# A minibinder against an ArsR family transcriptional regulator

The binder covered a largely hydrophobic surface formed by helices near both ends of its target, an ArsR family transcriptional regulator from the FCB group. All structures and binding effects described here were computed, and none was measured.

Target sequence: MNNSIIEEYKLHANLMKALSHTTRLFIVNELAITPRCVNDLTKMVDVDISTMSKHLSILKNADIVCGKKQGNKIYYELKMKCVLDFFNCANKIIKTK

Starting binder, 63 residues: RSKKERARELAAEASKEFGGNPTLRIIFKLIINDDDFDDDDDDDDDVEILIYLFKTFARLFSL

Structure prediction before any mutation:
Amino acid sequence: MNNSIIEEYKLHANLMKALSHTTRLFIVNELAITPRCVNDLTKMVDVDISTMSKHLSILKNADIVCGKKQGNKIYYELKMKCVLDFFNCANKIIKTK
Amino acid sequence: RSKKERARELAAEASKEFGGNPTLRIIFKLIINDDDFDDDDDDDDDVEILIYLFKTFARLFSL
């Protein structure tokens, strides 16, 4: 296995890790609807702002979301929209057995 | 045994169900052997979600 393939798999591994948390899966689905700031997401999930900011940083570092400054707030939006297609396929498999 | 050791044992056993896809097994092993895998600031749900995602992905390739 050459080094370029290993580095690609490390990027894939980081993506899978970023998606392996119920709170982060919720964030991805909410950002698919509309861009949201940290305060909006914190009100929806029972975590403090620092915990929510950590989750968003994990998703951002995996290139799943991006942040854009609007006024004095940072709004996050879904960057990797194809993640939604993966979860739609997964839901069909799980729910239909 | 530690949470990390238990999570790694569960993950190694689960990897047998990835449908013989060597790429998925390699990627999965990179995750579970990482030093920050299943850190204490998250619960054991992360490893179960990870296993679920990989099993789902393996089934998609089989279809």

Initially, binder helix 2 lay along target Y9, A13 and K17, while helix 3 reached from target M16 and S20 to F86 and I93. Below, residues belong to the binder unless assigned to the target. Each variant was made from, and compared with, the running best.

## I27S, I31S, D42S and I49Y

With I27S, I31S, D42S and I49Y, the binder was predicted to bind worse. I27 and I31 had covered target A13 and its neighbours, I49 had rested against target S20, H21 and T22, and loop residue D42 had grazed target H21. The serines may have sacrificed hydrophobic contact, but the variant could not be placed reliably.

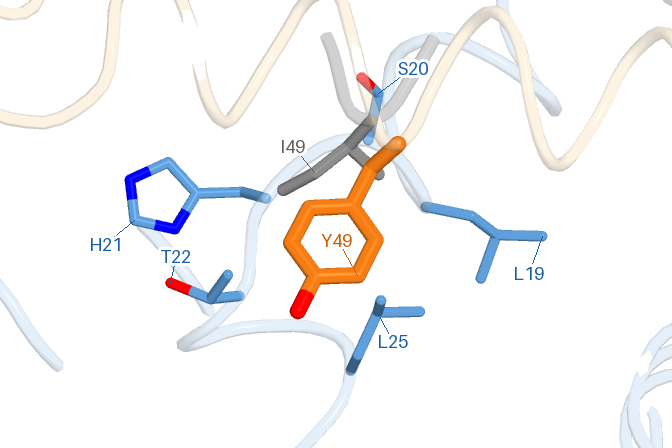
I49Y near target S20, H21 and T22, with the old side chain gray, the new one orange and target residues blue. Dashes in these pictures mark polar contacts in a single prediction; the discussion ignores those that don't recur across predictions.

## D34E, D36E and R59N

The D34E, D36E and R59N variant showed poorer predicted binding. In the loop, D34 had formed a salt bridge with target K17, while D36 had no stable partner. R59 had leaned on target I93. Altered side-chain reach may have disturbed these contacts, although the new arrangement was uncertain.

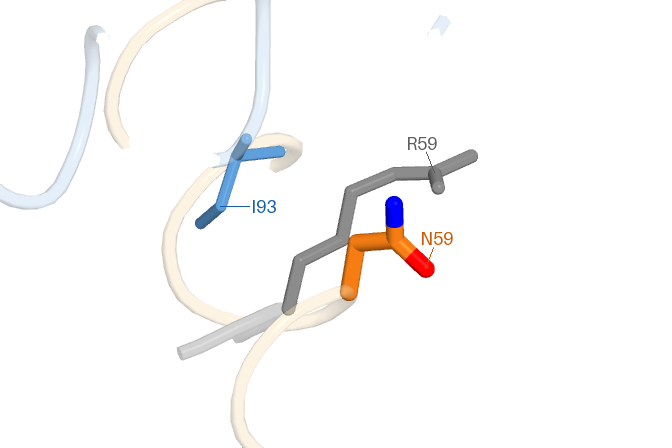
R59N beside target I93.

## F37Y and Y52L

After F37Y and Y52L, computed affinity was about level, and the starting design stayed. Loop residue Y37 brushed target K17, and I49 gained target L25. L52 kept the tyrosine's contact with target I94, suggesting that this contact needed no ring.

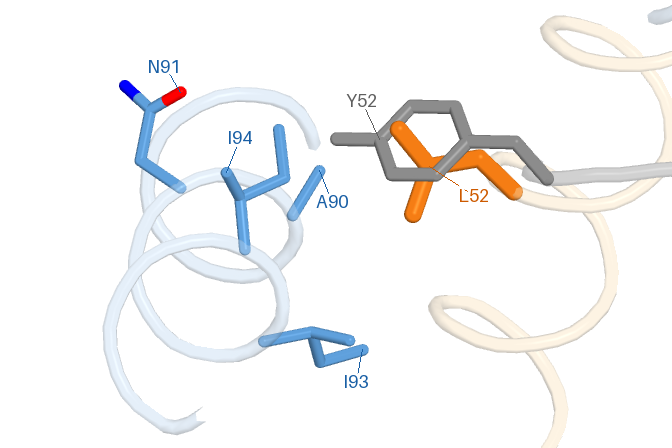
Y52L near target A90, I93 and I94.

## I27V, D40E, Y52L and F57Y

Making I27V, D40E, Y52L and F57Y was expected to improve binding, and gave a new running best. F57 had touched only target F86, whereas Y57 also met target M16 and hydrogen-bonded to target H12. L52 spread across target A90, I93 and I94, V27 retained only target Y9, and E40 stayed off the interface. The added hydroxyl plausibly helped, though it was not tested alone.

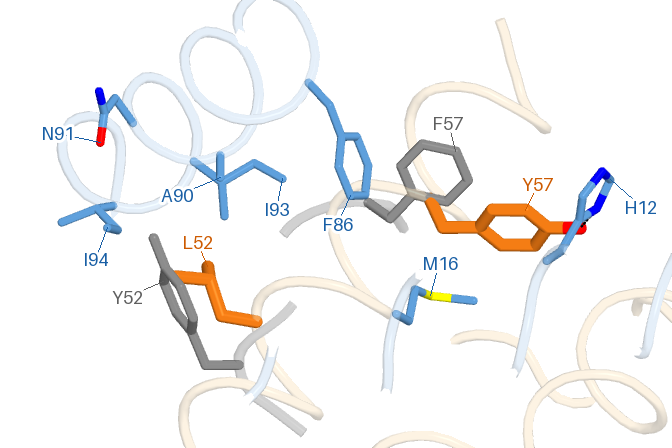
F57Y and Y52L with target H12, M16, F86 and I94.

## D42F, L52Y, L53Y and L60A

As for D42F, L52Y, L53Y and L60A, modelled binding ended up far worse, with no dependable placement. D42 had been peripheral, but the leucines had covered hydrophobic target residues including L19, F86 and I94. Tyrosine at 52 had been tolerated earlier, so crowding at 53 or lost bulk at 60 seemed likelier causes.

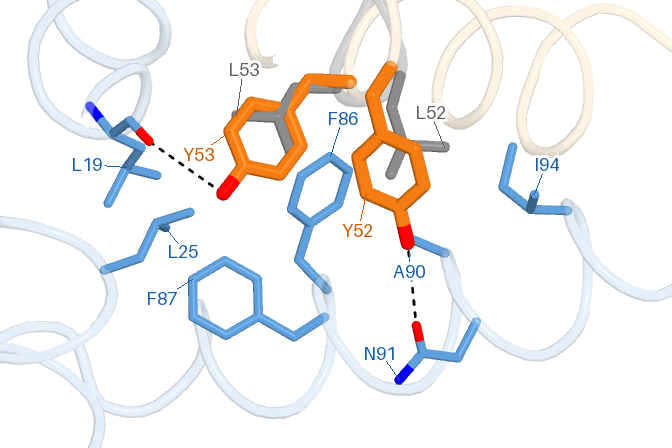
L53Y and L52Y near target L19, F86 and I94.

## I26V and Y57H

The I26V and Y57H variant had weaker predicted binding. H57 still hydrogen-bonded to target H12 but exchanged target F86 for Y9. On helix 2, V26 and L30 lost target Y9, which N21 and L24 now touched. Keeping the hydrogen bond apparently could not offset these rearrangements.

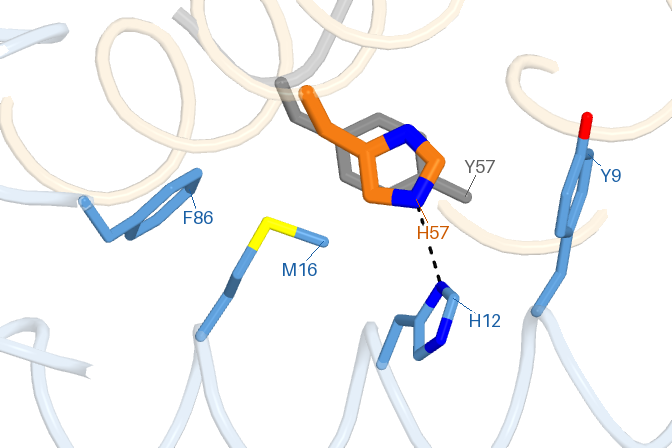
Y57H among target Y9, H12, M16 and F86.

## I26T, T56K and L60K

After I26T, T56K and L60K, computed affinity fell sharply, and the binder's position became uncertain. I26 had only skimmed target Y9, but T56 and L60 had both sat against target F86 and C89. Burying charged lysines on that nonpolar patch was probably costly.

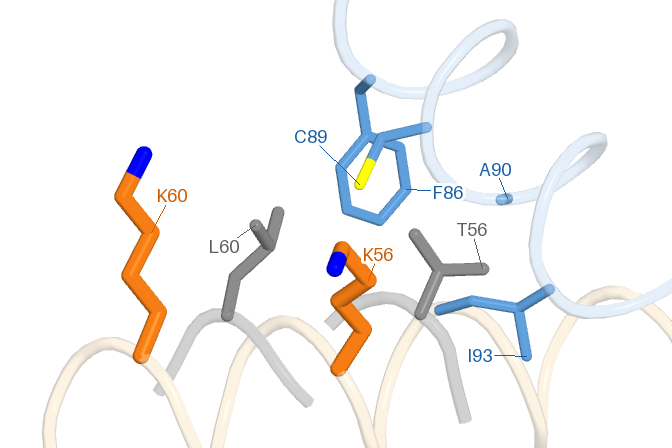
T56K and L60K by target F86, C89, A90 and I93.

## A7F and F28M

Introducing A7F and F28M was predicted to improve binding, and both were kept. Neither position, on helices 1 and 2 respectively, touched the target consistently before or after. I31 lost target M16, and D41 lost a salt bridge to target K54, so the contacts did not explain the gain.

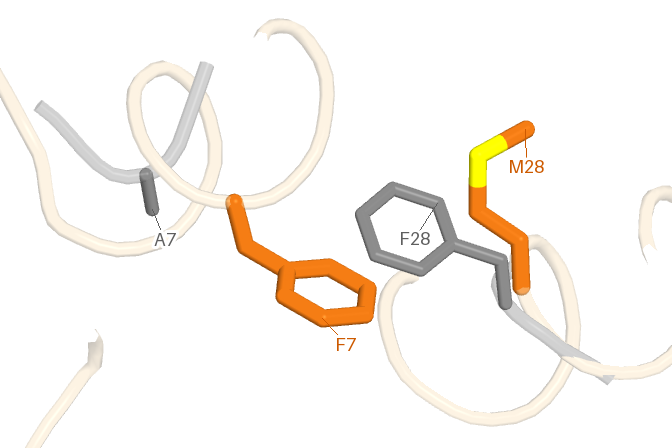
A7F and F28M, with no target residue close enough to draw.

## F37Y and F61L

With F37Y and F61L, the binder was modelled as binding better and became the running best. Y37 turned a glancing contact with target K17 into a firmer one, L61 gave up a faint contact with target Y9, and V27 reached target A13. F37Y had also appeared in a neutral variant, so any benefit may have depended on context.

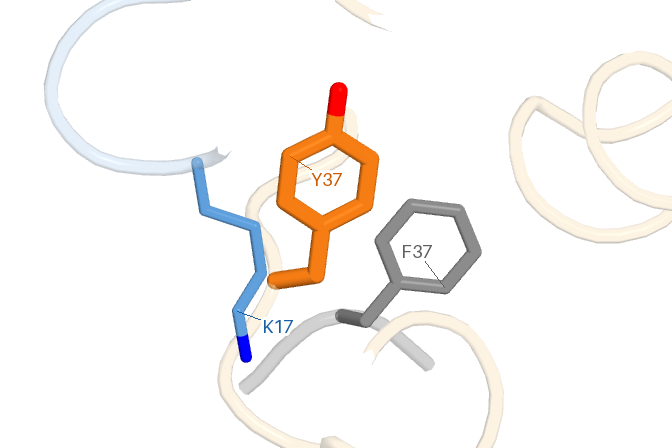
F37Y beside target K17.

## T23I, K55R, R59H and L63Q

The T23I, K55R, R59H and L63Q variant showed better predicted binding and was carried forward. I23 stayed against target Y9 without the threonine's hydrogen bond, which therefore seemed dispensable. Like their predecessors, H59 rested on target I93, R55 grazed it and Q63 remained free. No new contact accounted for the improvement.

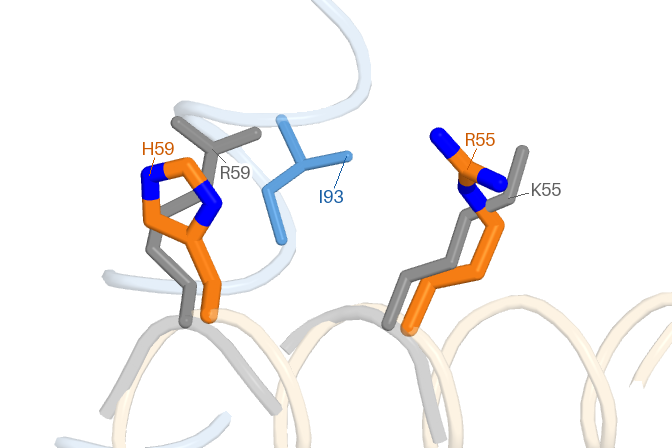
R59H and K55R near target I93.

## V27I, K29E, F54L and Y57F

After V27I, K29E, F54L and Y57F, the binder suffered a large loss in predicted affinity. I27 and L54 gained contact with target M16, E29 stayed off the interface, and I31 lost target K17. F57 remained beside target H12 but lacked the hydroxyl to bond with it. That missing bond was a plausible cause, though not an isolated one.

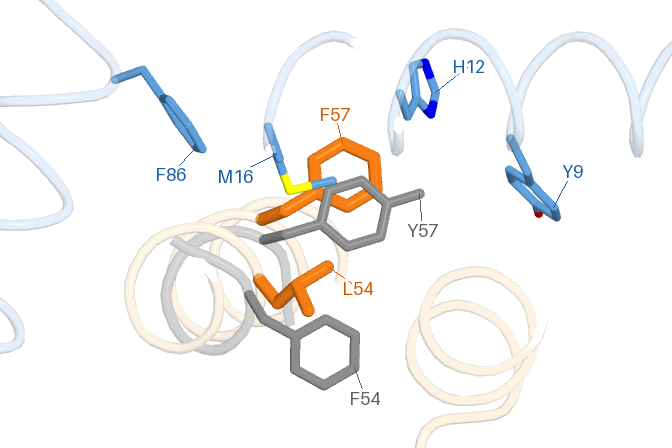
Y57F and F54L with target Y9, H12, M16 and F86.

## A14I and D45E

Making A14I and D45E was expected to strengthen binding, and both entered the running best. I14, on helix 1, made no lasting target contact. Early in helix 3, position 45 traded a salt bridge to target R24 for contact with target T22. D46 gained target H21 but lost a backbone hydrogen bond to target S20, and F54 settled onto target M16. Closer packing may have outweighed the lost polar contacts.

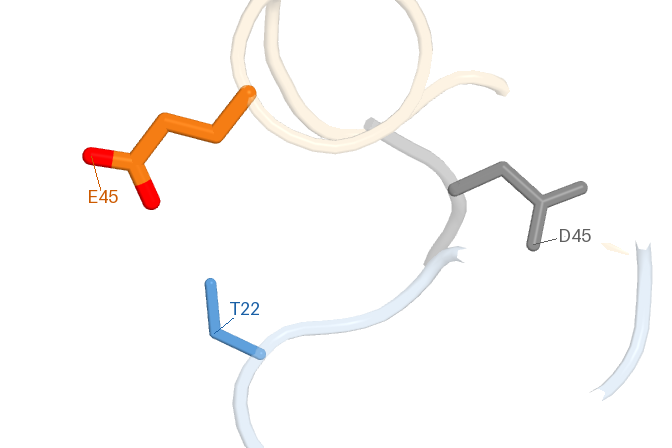
D45E beside target T22, with the old binder laid onto the new pose.

## D38K and E48K

As for D38K and E48K, predicted binding ended up much as before, and neither was kept. Neither site engaged the target with either charge, which probably explained the tolerance. R55 came near the like charge of target K97 without an evident penalty.

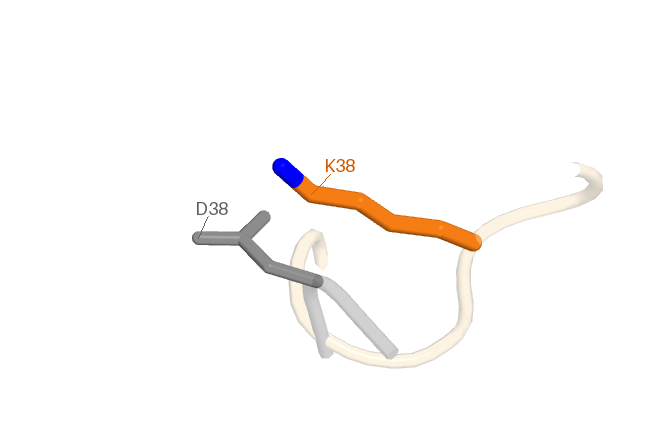
D38K, with the old binder overlaid on the new pose and no target residue within drawing range.

## I23V, D36N and E45D

The I23V, D36N and E45D variant showed essentially unchanged computed binding and was set aside. V23 still met target Y9, N36 had no partner, and D45 recovered the salt bridge to target R24. This reversal cautioned against crediting the earlier gain to E45 alone.

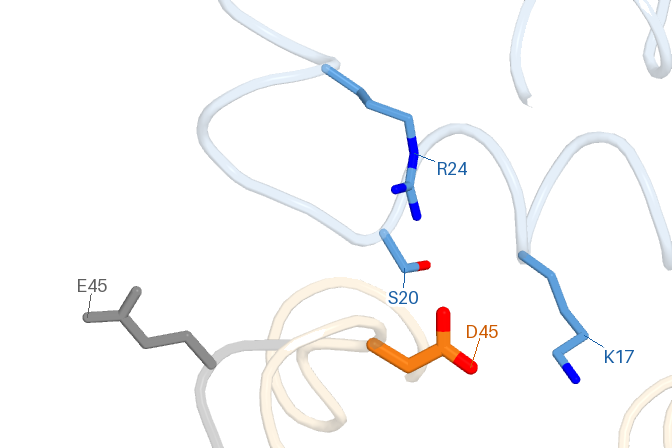
E45D near target K17, S20 and R24, with the old binder overlaid on the new pose.

## I26Y, V27W, I31M and R55Q

After I26Y, V27W, I31M and R55Q, predicted affinity dropped far below the running best. Y26 added target I6 and W27 added target H12 and M16, while M31 lost target A13 and Q55 loosened from target I93. The large rings touched more of the target but may have kept helix 2 from seating well.

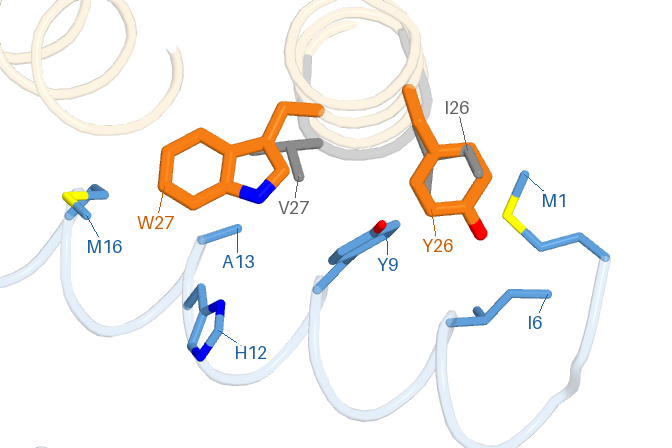
V27W and I26Y near target I6, Y9, H12 and M16.

## L10E, D42I and D43S

Introducing L10E, D42I and D43S was predicted to improve binding, and all were retained. None of these helix 1 and loop positions held a target contact before or after, but L50 gained a backbone hydrogen bond to target S20. The less acidic loop may have let helix 3 settle differently.

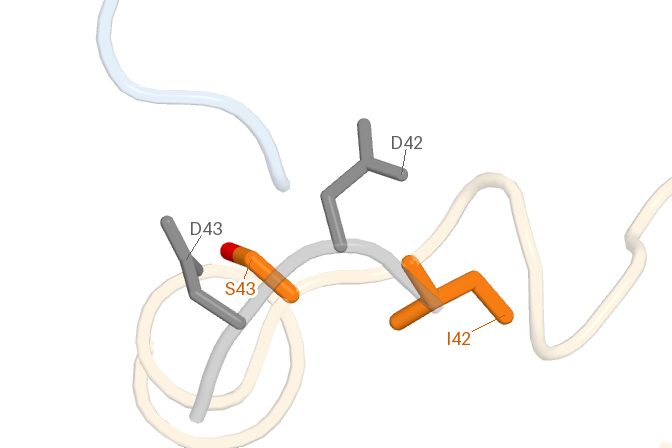
D42I and D43S, with the old binder overlaid on the new pose and no target residue near enough to show.

## I23V, Y37N, L52F and F54Y

With I23V, Y37N, L52F and F54Y, the binder ended up with worse modelled binding. V23 and F52 preserved their positions' contacts, whereas N37 lost target K17 and Y54 only grazed target M16. Reduced packing at those sites was the likelier explanation.

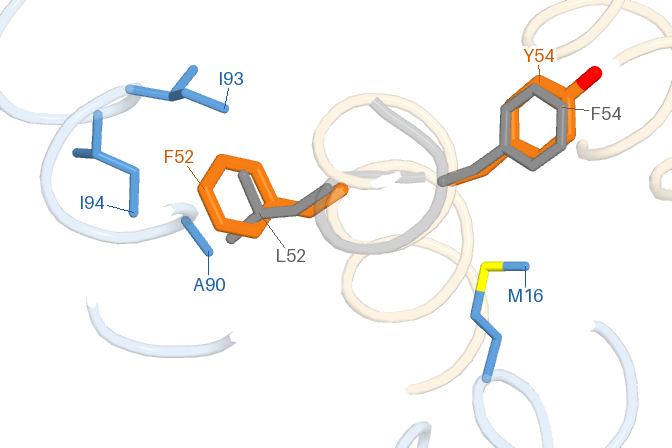
L52F and F54Y with target M16, A90, I93 and I94.

## D34V and L53W

The D34V and L53W variant showed far poorer predicted binding. V34 could not form the salt bridge to target K17. W53 kept target M16 but lost target L19 and F86, and the binder shifted. Tryptophan was probably too bulky there, although the lost charge may also have mattered.

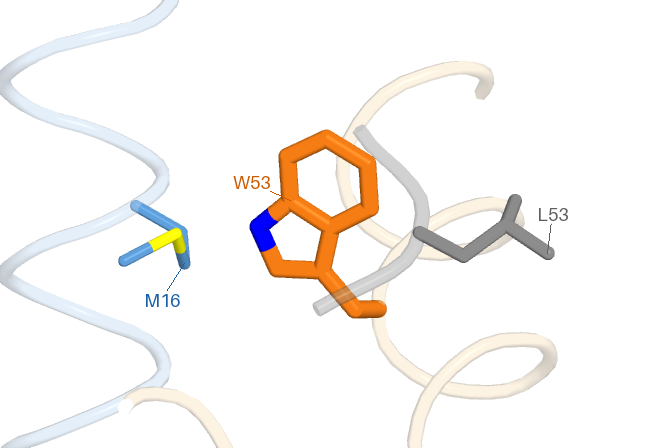
L53W beside target M16, with the old binder overlaid on the new pose.

## Y37E and L60M

After Y37E and L60M, computed affinity declined. M60 preserved contact with target F86 and C89, but E37 lost target K17 despite its complementary charge. An aromatic ring may have suited the lysine's hydrocarbon stem better.

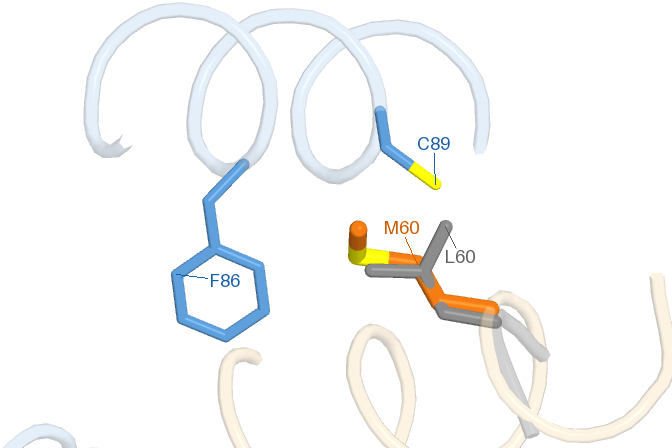
L60M near target F86 and C89.

## The resulting design and the target's preferences

The best design overall was the variant that added L10E, D42I and D43S to the earlier retained replacements. It was predicted to bind far better than the start.

Final binder: RSKKERFREEAAEISKEFGGNPILRIVMKLIINDDDYDDEDISDEDVEILILLFRTYAHLLSQ

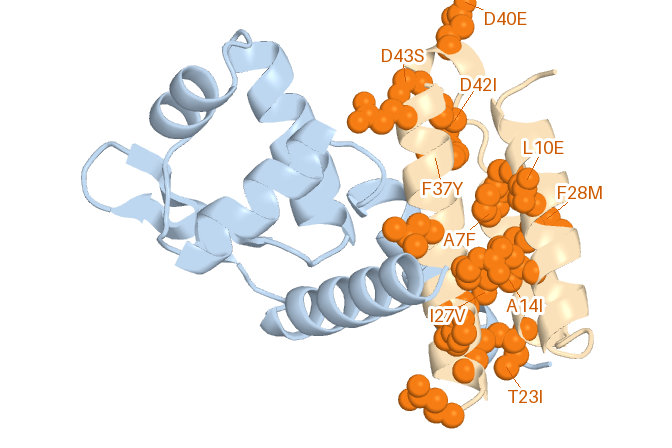
The final complex, with the target pale blue, the binder pale orange and side chains that differ from the start as orange spheres.

Because replacements came in groups, preferences at single positions remained inferences. On helix 3, the predictions favored moderately sized, uncharged side chains: I49 by target S20 to T22, L50 by target M16, and L52, L53, T56 and L60 across the patch around target F86 and A90. They also favored tyrosine at 57, combining a ring against target M16 with a hydrogen bond to target H12.

On helix 2, they favored aliphatic residues at 23, 26, 27, 30 and 31 along target Y9 and A13. In the loop, they favored aspartate at 34 and tyrosine at 37 around target K17. The changes to avoid, judging by variants with weaker predicted binding, were large rings at 26, 27 or 53, serines at 27 and 31, lysines at 56 and 60, and removal of D34, Y37 or Y57.